The target is catechol O-methyltransferase.

Target sequence: MGDTKEQRILNHVLQHAEPGNAQSVLEAIDTYCEQKEWAMNVGDKKGKIVDAVIQEHQPSVLLELGAYCGYSAVRMARLLSPGARLITIEINPDCAAITQRMVDFAGVQDKVTLVVGASQDIIPQLKKKYDVDTLDMVFLDHWKDRYLPDTLLLEECGLLRKGTVLLADNVICPGAPDFLAHVRGSSCFECTHYQSFLEYREVVDGLEKAIYKGPGSEAGP

Starting minibinder: SRAAMDDETRRLYKDAFETQVDAFETQIKIEKEPSEENKERLASLRAELADLRARYKKKRDAFYANR

Predicted starting complex, target first:
């Protein structure tokens, strides 16, 4: 456990960040990943775009797909209003354990519910098991070939409402071309592209915001 | 069983993502300052990426076919 990159990131945070200070946790992760080992966190550059989207839309119920080490969970949860909550789904149980400790150390655990499992298994449970009516925002940051299937599943499960914000990371690198083609080509979404850089590198990347407009007048699925 | 398939699929995905990032970075280095060492490295990374993606797709497709 202590020999993994993810455990080393956590250990660095525990040694150098201030308990209960989410901003110091984000800075410690960014410093470690810039100076020691690259990791697939959203990073500060794209993180500022995520911050701005949350501040604009003020979600009360936020879903994250793909927690990794908890960087984006901490980043987003620190901006949530009292009573708002983040549900984060992580398929890798080792990463989920790191995420929980990261969230606890940052002091945002009261806002965050971590669920270990595959998104396609957990999404259908959100209404009954996790007391969700509809989602205000979804942050997509898991396997990029799951962005489209899980978007369709969210709609099928009735979890999207008019105005729900989808924010997808990594739409250029490694890319999510089927997801982009779908949301950009659908009258059910209004899309905005935010060009940026891949975390800690000079590689161009971007985020896509797709605001759900409600179900169309189409004949069923 | 299902847990074991998920573990290797997760590893292949992560390795492919990291290999793709390394390939993009190497290509940027070549564009800034051509180097035979970096051209050979890029070819090696692209070959590795193709293998990782093929293995990932095979595991993913088998996993979903058995649902």

All structures and outcomes here come from computation, so they are plausible predictions that no measurement has verified.

Would phenylalanine in place of the binder's Tyr13 be a gain or a loss for binding?

Prediction: A loss against the starting design, which remains the baseline. Tyr13, on the first helix, rests against target Trp143 and hydrogen-bonds to the backbone of target Lys144. Phenylalanine keeps the ring without the hydroxyl, suggesting that this group matters, though the mutant cannot be placed reliably on the target.

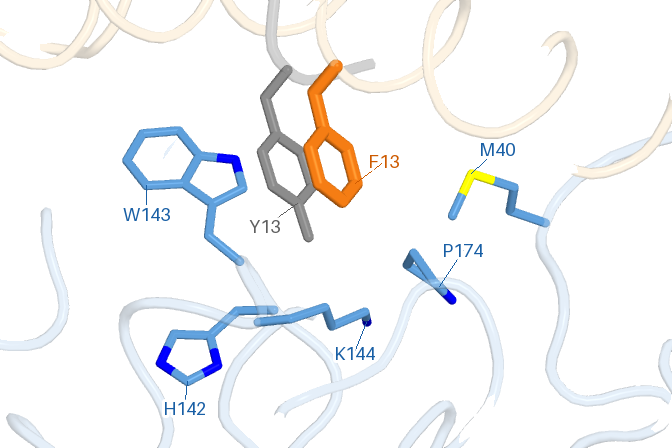
Phenylalanine in place of Tyr13 near target Trp143 and Lys144, with the old side chain gray, the new one orange and target residues blue. Only one of the repeated predictions is pictured each time, with dashes for its possible hydrogen bonds; the discussion ignores those that don't recur across predictions.

Do glutamine in place of Arg10 and glutamate in place of Tyr13 undermine what the baseline does well?

Prediction: Yes, they undermine it. In the baseline, Arg10 lies against target Asn92 and Tyr13 against target Trp143. Trading an aromatic ring for a carboxylate plausibly hurts, but the mutant's position is uncertain and neither mutation can be blamed alone.

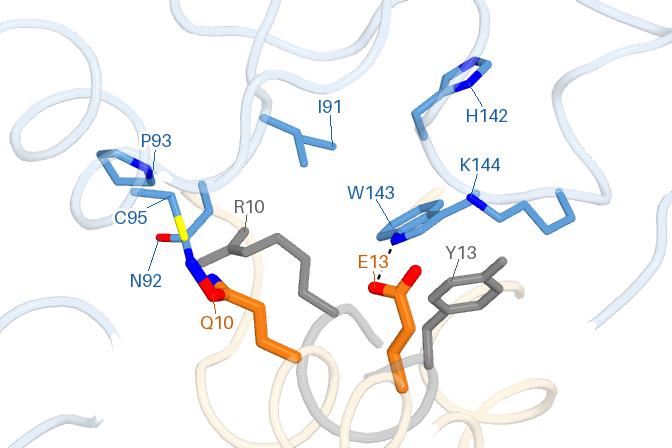
Glutamine in place of Arg10 and glutamate in place of Tyr13, near target Asn92, Trp143 and Lys144.

What happens to affinity with glutamine in place of Tyr56 and glutamate in place of Tyr64?

Prediction: Affinity decreases. From the second helix, Tyr56 hydrogen-bonds to target Asp145, while Tyr64 leans on target Gln120 and Arg146. Smaller polar side chains may fail to replace these rings, although no dependable structure emerges to show it.

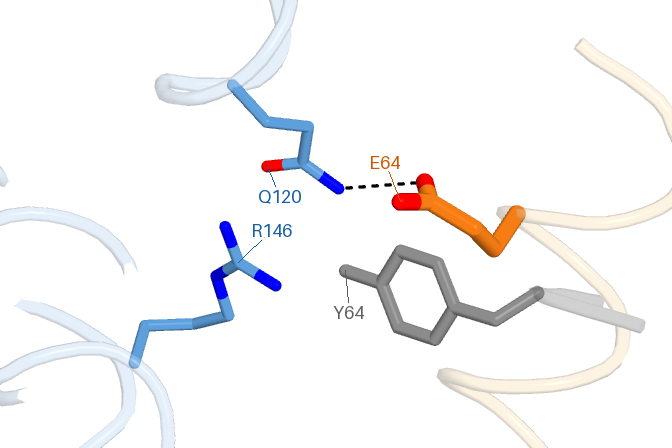
Glutamate in place of Tyr64, beside target Gln120 and Arg146.

Would serine in place of Phe17 and isoleucine in place of Val21 make the binder better?

Prediction: Probably not; it looks worse. Midway along the first helix, Phe17 covers target Met40, Pro174 and Leu198, and Val21 meets target Leu198 and Arg201. Serine would likely leave this greasy patch uncovered, but isoleucine's bulk may contribute too, and how the mutant sits is unresolved.

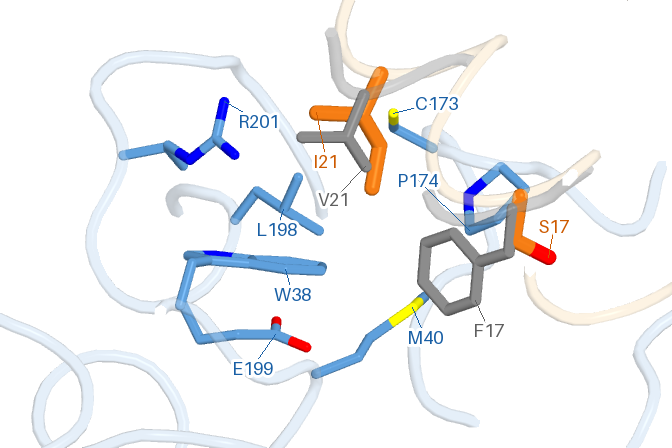
Serine in place of Phe17 and isoleucine in place of Val21, near target Met40, Pro174, Leu198 and Arg201.

In your view, is methionine in place of Phe17 a gain or a loss?

Prediction: Seemingly neither; a wash. Methionine still reaches target Met40 and Pro174 but misses Leu198, and binder Val21 loses touch with target Arg201. A flexible hydrophobic chain appears to be an adequate substitute. The baseline keeps Phe17.

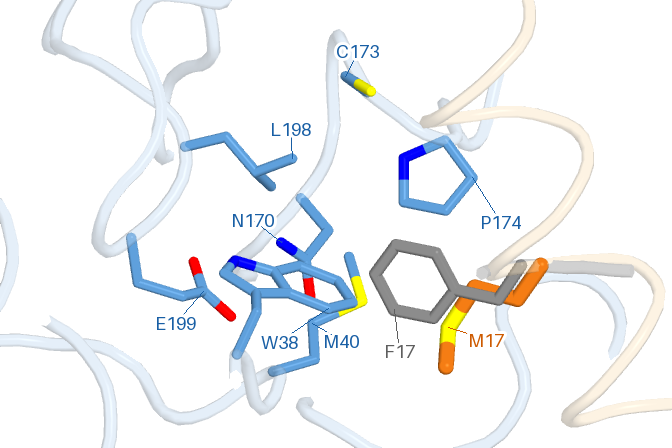
Methionine in place of Phe17, near target Met40, Pro174 and Leu198.

Would arginine in place of Asp7 and histidine in place of Arg10 be a gain or a loss for binding?

Prediction: A large gain, and this mutant becomes the baseline. Early in the first helix, Asp7 has no stable partner, whereas Arg7 forms a salt bridge with target Asp94. His10 retains the contact with target Asn92 and adds Cys95. Binder Lys14 also picks up target Met40, and binder Phe17 target Trp38. Charge pairing, a better fit at position 10, or both could be responsible.

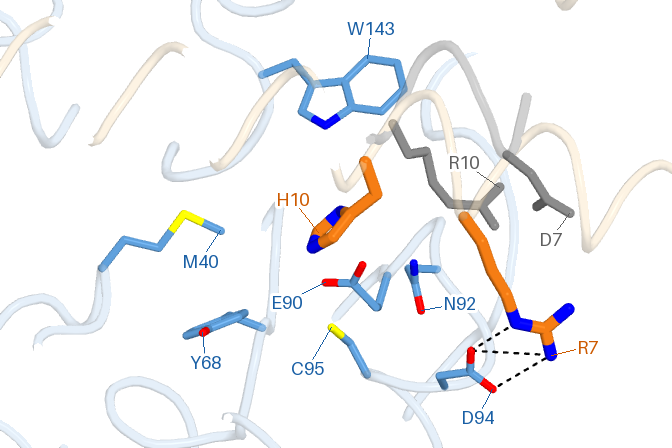
Arginine in place of Asp7 and histidine in place of Arg10, near target Asn92, Asp94 and Cys95.

Does leucine in place of Phe24 undermine the baseline's strengths?

Prediction: No, it builds on them, and Leu24 is carried forward. This first-helix position keeps its contact with target Val203 and gives up target Cys173, which binder Phe17 now reaches. The smaller hydrophobic side chain may let the helix settle more comfortably.

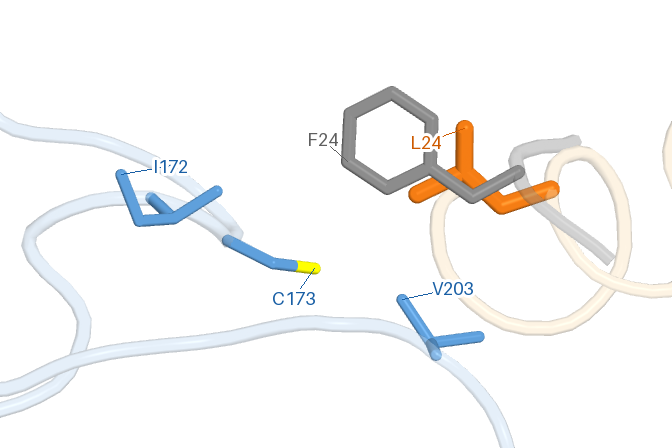
Leucine in place of Phe24, near target Cys173 and Val203.

How does affinity respond to alanine in place of Arg7 and leucine in place of Phe63?

Prediction: No discernible effect, so the baseline stands. Ala7 loses the salt bridge to target Asp94 and only grazes Asn92 and Pro93. On the second helix, position 63 trades target Ile91 and Ala118 for Trp143. Binder His10 gains target Ile91 and Trp143, and binder Tyr13 gains target Lys144. Either the bridge matters little or the new packing compensates.

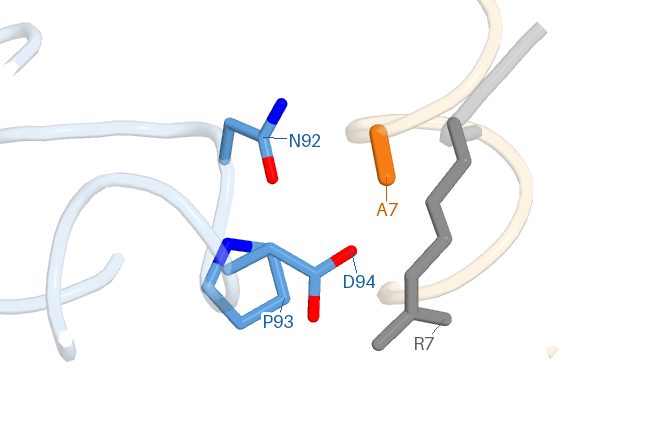
Alanine in place of Arg7, near target Asn92, Pro93 and Asp94.

Would aspartate in place of Glu18 and methionine in place of Ile28 improve the binder?

Prediction: Probably not; it looks far worse. Both sit on the first helix. Asp18 preserves the salt bridge to target Lys5 and the contact with Trp38, while Met28 presses against target Glu202, which isoleucine only brushes. These contacts neither explain the drop nor single out a mutation.

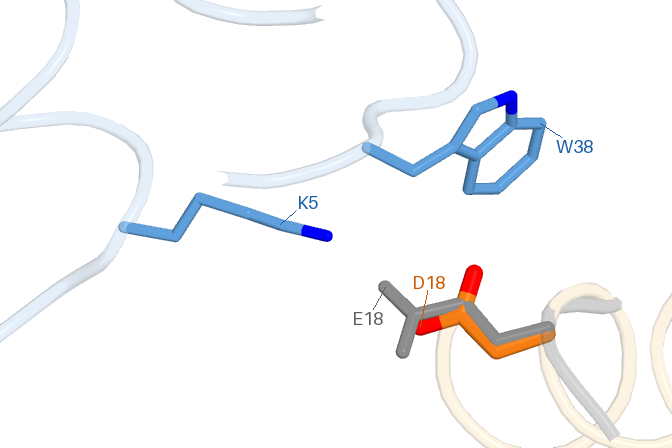
Aspartate in place of Glu18, beside target Lys5 and Trp38.

Would you call asparagine in place of Thr9 a gain or a loss?

Prediction: Seemingly a loss. Either residue touches target Trp143 from the first helix, and binder His10 and Tyr13 even gain target Tyr68 and Met40, respectively. The contacts offer no clear cause; perhaps threonine's methyl group suits the indole ring better than a polar amide does.

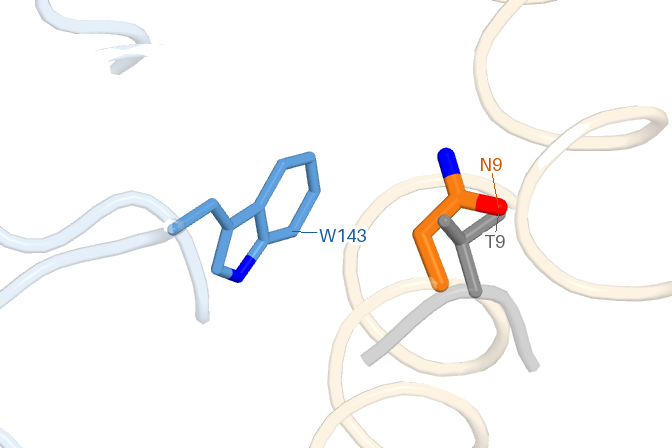
Asparagine in place of Thr9, beside target Trp143.

Would tyrosine in place of Phe63 be a gain or a loss for binding?

Prediction: Neither one. Both rings lie against target Ile91 and Ala118, and binder Lys14 adds a contact with target Tyr68. The hydroxyl seems tolerated without being useful, and Phe63 stays.

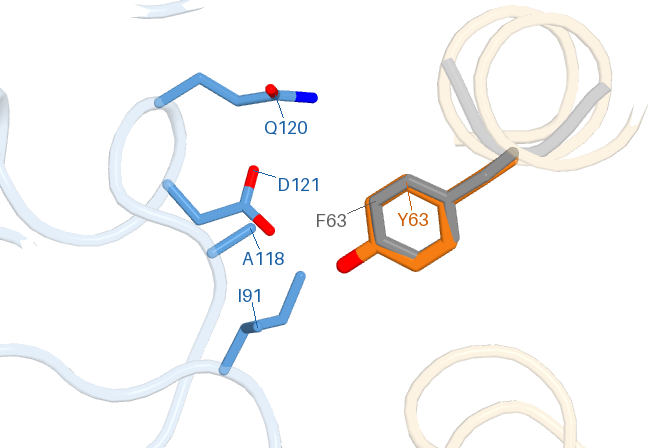
Tyrosine in place of Phe63, near target Ile91 and Ala118.

Does tryptophan in place of Val21 undermine what the baseline does well?

Prediction: Yes, severely. In the current baseline, Val21 nestles among target Trp38, Leu198 and Arg201. A bulky indole probably cannot fit there, though the mutant yields no trustworthy arrangement to confirm crowding.

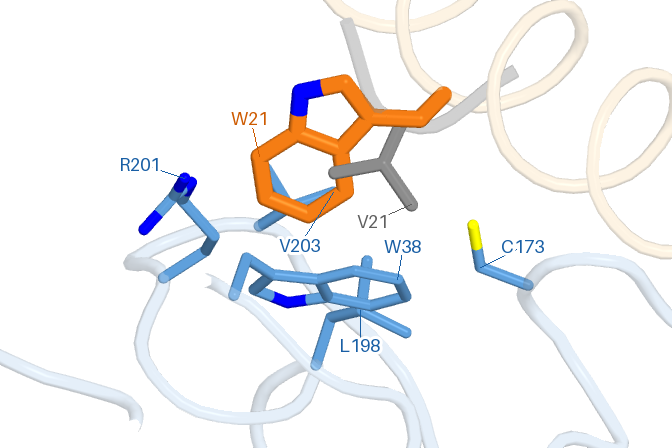
Tryptophan in place of Val21, near target Trp38, Leu198 and Arg201.

What does serine in place of Ala16 do to affinity?

Prediction: Nothing discernible, and Ala16 stays. Neither side chain makes lasting contact with the target from this first-helix position. Elsewhere, binder Arg2 loses its salt bridge to target Asp121 at no apparent cost.

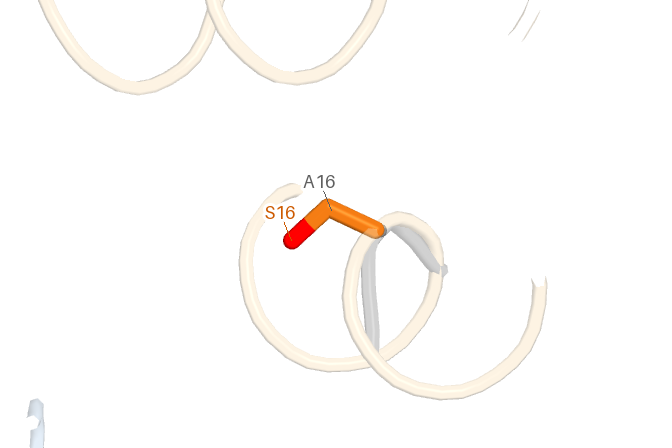
Serine in place of Ala16, with no target residue near enough to draw.

Would tyrosine in place of Arg2 make the binder better?

Prediction: Probably not; it looks unchanged. At the start of the first helix, packing and a salt bridge with target Asp121 give way to a hydrogen bond with the backbone of target Ala118. The exchange may be even, or the position may matter little.

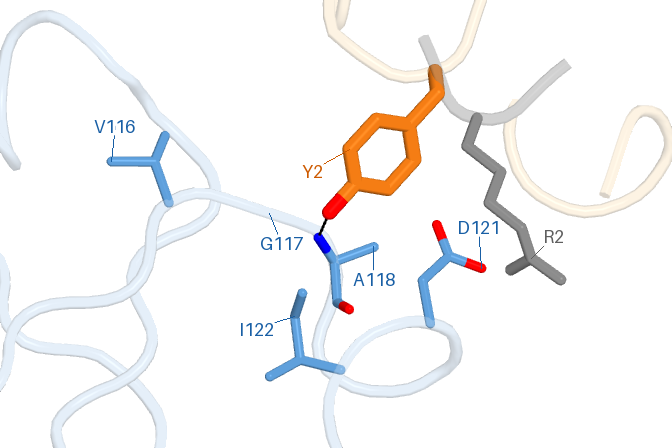
Tyrosine in place of Arg2, near target Ala118 and Asp121.

Do you expect a gain or a loss from aspartate in place of Arg2 with tyrosine in place of His10?

Prediction: Seemingly a wash, and neither is kept. Asp2 lets go of target Asp121. Where His10 touches and hydrogen-bonds to target Asn92, the larger Tyr10 spreads across target Met40, Ile91, Asn92 and Cys95 and hydrogen-bonds to Glu90. There appears to be room for a bigger ring, but broader contact brings this pair no net benefit.

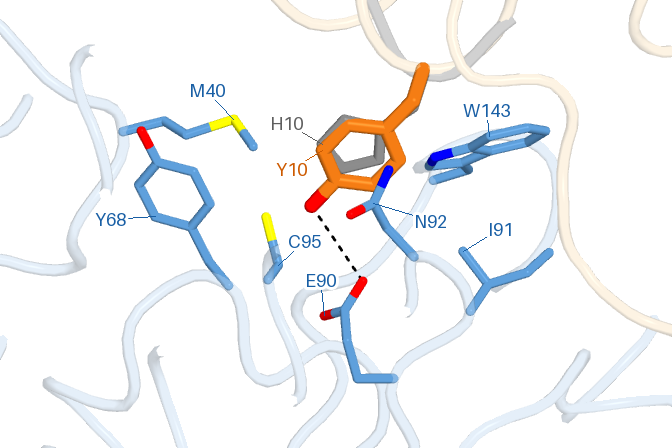
Tyrosine in place of His10, near target Met40, Glu90, Ile91, Asn92 and Cys95.

Would lysine in place of Arg2 be a gain or a loss for binding?

Prediction: Neither one. Despite its positive charge, lysine does not hold on to target Asp121 or find another partner. Arg2 stays, but its salt bridge looks dispensable, in keeping with the other mutants here.

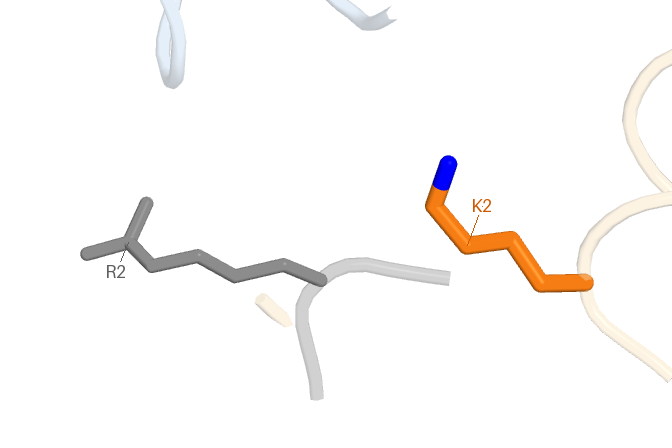
Lysine in place of Arg2, with the old binder overlaid on the new pose and no target residue near enough to draw.

Does leucine in place of Tyr13 undermine the baseline?

Prediction: Yes, it does. Leucine still meets target Trp143, but binder Arg60 no longer packs against target Asp145, binder Phe63 loses target Ala118, and binder Lys14 approaches the like-charged target Lys5. Since phenylalanine also falls short, hydrophobicity alone seems insufficient; the whole tyrosine may help seat both helices.

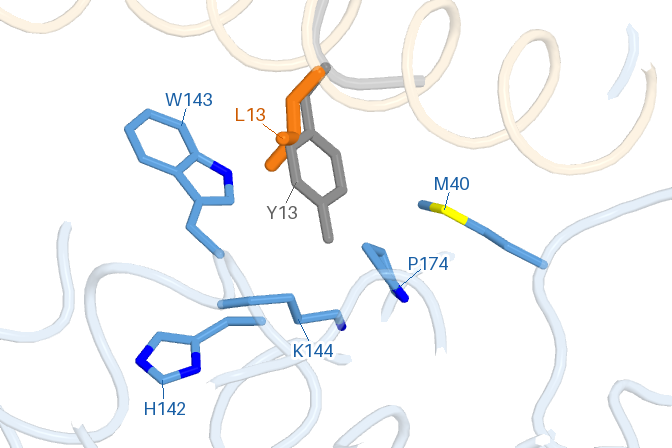
Leucine in place of Tyr13, near target Met40, Trp143 and Lys144.

How does alanine in place of Asp6 affect affinity?

Prediction: Affinity increases greatly, and the mutation is kept. Asp6, early in the first helix, has no consistent target contact, whereas alanine tucks against target Ile91. Binder His10 gains target Tyr68, and binder Tyr13 gains target Met40 and Lys144. Replacing a charge near a hydrophobic surface with a small, helix-friendly residue plausibly lets this stretch sit closer.

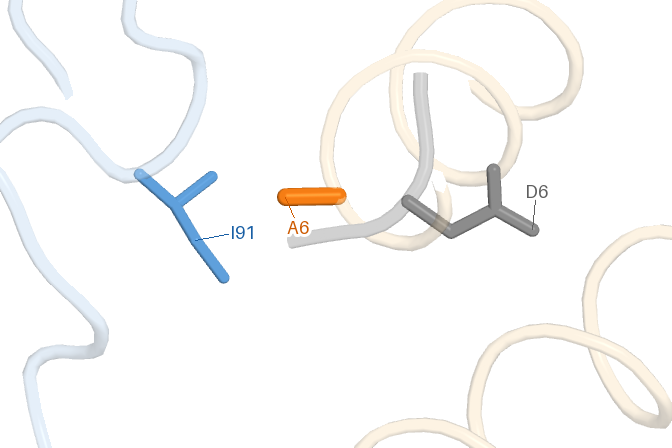
Alanine in place of Asp6, beside target Ile91.

This mutant is the best design overall and is predicted to be far better than the start. It carries alanine in place of Asp6, arginine in place of Asp7, histidine in place of Arg10 and leucine in place of Phe24.

Final sequence: SRAAMARETHRLYKDAFETQVDALETQIKIEKEPSEENKERLASLRAELADLRARYKKKRDAFYANR

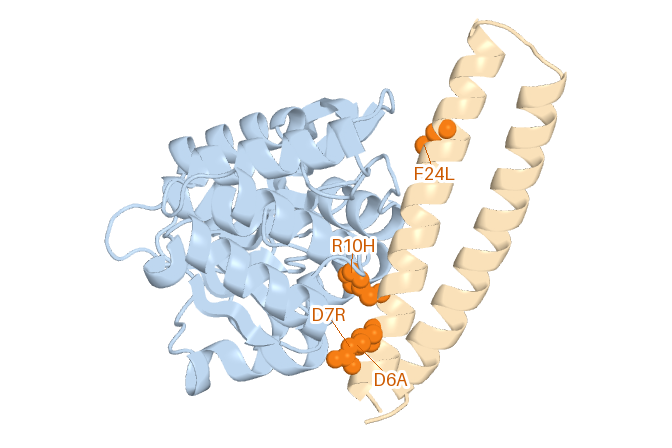
The whole final complex, with the target pale blue, the binder pale orange and side chains that differ from the start as orange spheres.

What, then, does this target want from a binder? The predictions favor a first helix with tyrosine at 13 and threonine at 9 against target Trp143, and a sizeable hydrophobic residue, phenylalanine or methionine, at 17 over target Met40 and Pro174. They favor compact nonpolar side chains nearby: alanine at 6 by target Ile91, valine at 21 by target Leu198, and leucine at 24 by target Val203. Arginine at 7 and histidine at 10 are favored as a pair, facing target Asp94 and Asn92.

On the second helix, the modelled interface uses Tyr56 and Arg60 at target Asp145, Phe63 at target Ile91, and Tyr64 at target Gln120 and Arg146. Complementary charges complete it, with binder Lys14 opposite target Glu6, binder Glu18 opposite target Lys5, and binder Asp22 and Glu25 opposite target Arg201. Binder positions 2, 16 and 63 appear to allow some variation.

The predictions argue against aspartate at 6, asparagine at 9, great bulk at 21 and replacing Tyr13. They also disfavor serine at 17 with isoleucine at 21, aspartate at 18 with methionine at 28, and exchanging both Tyr56 and Tyr64 for smaller polar residues.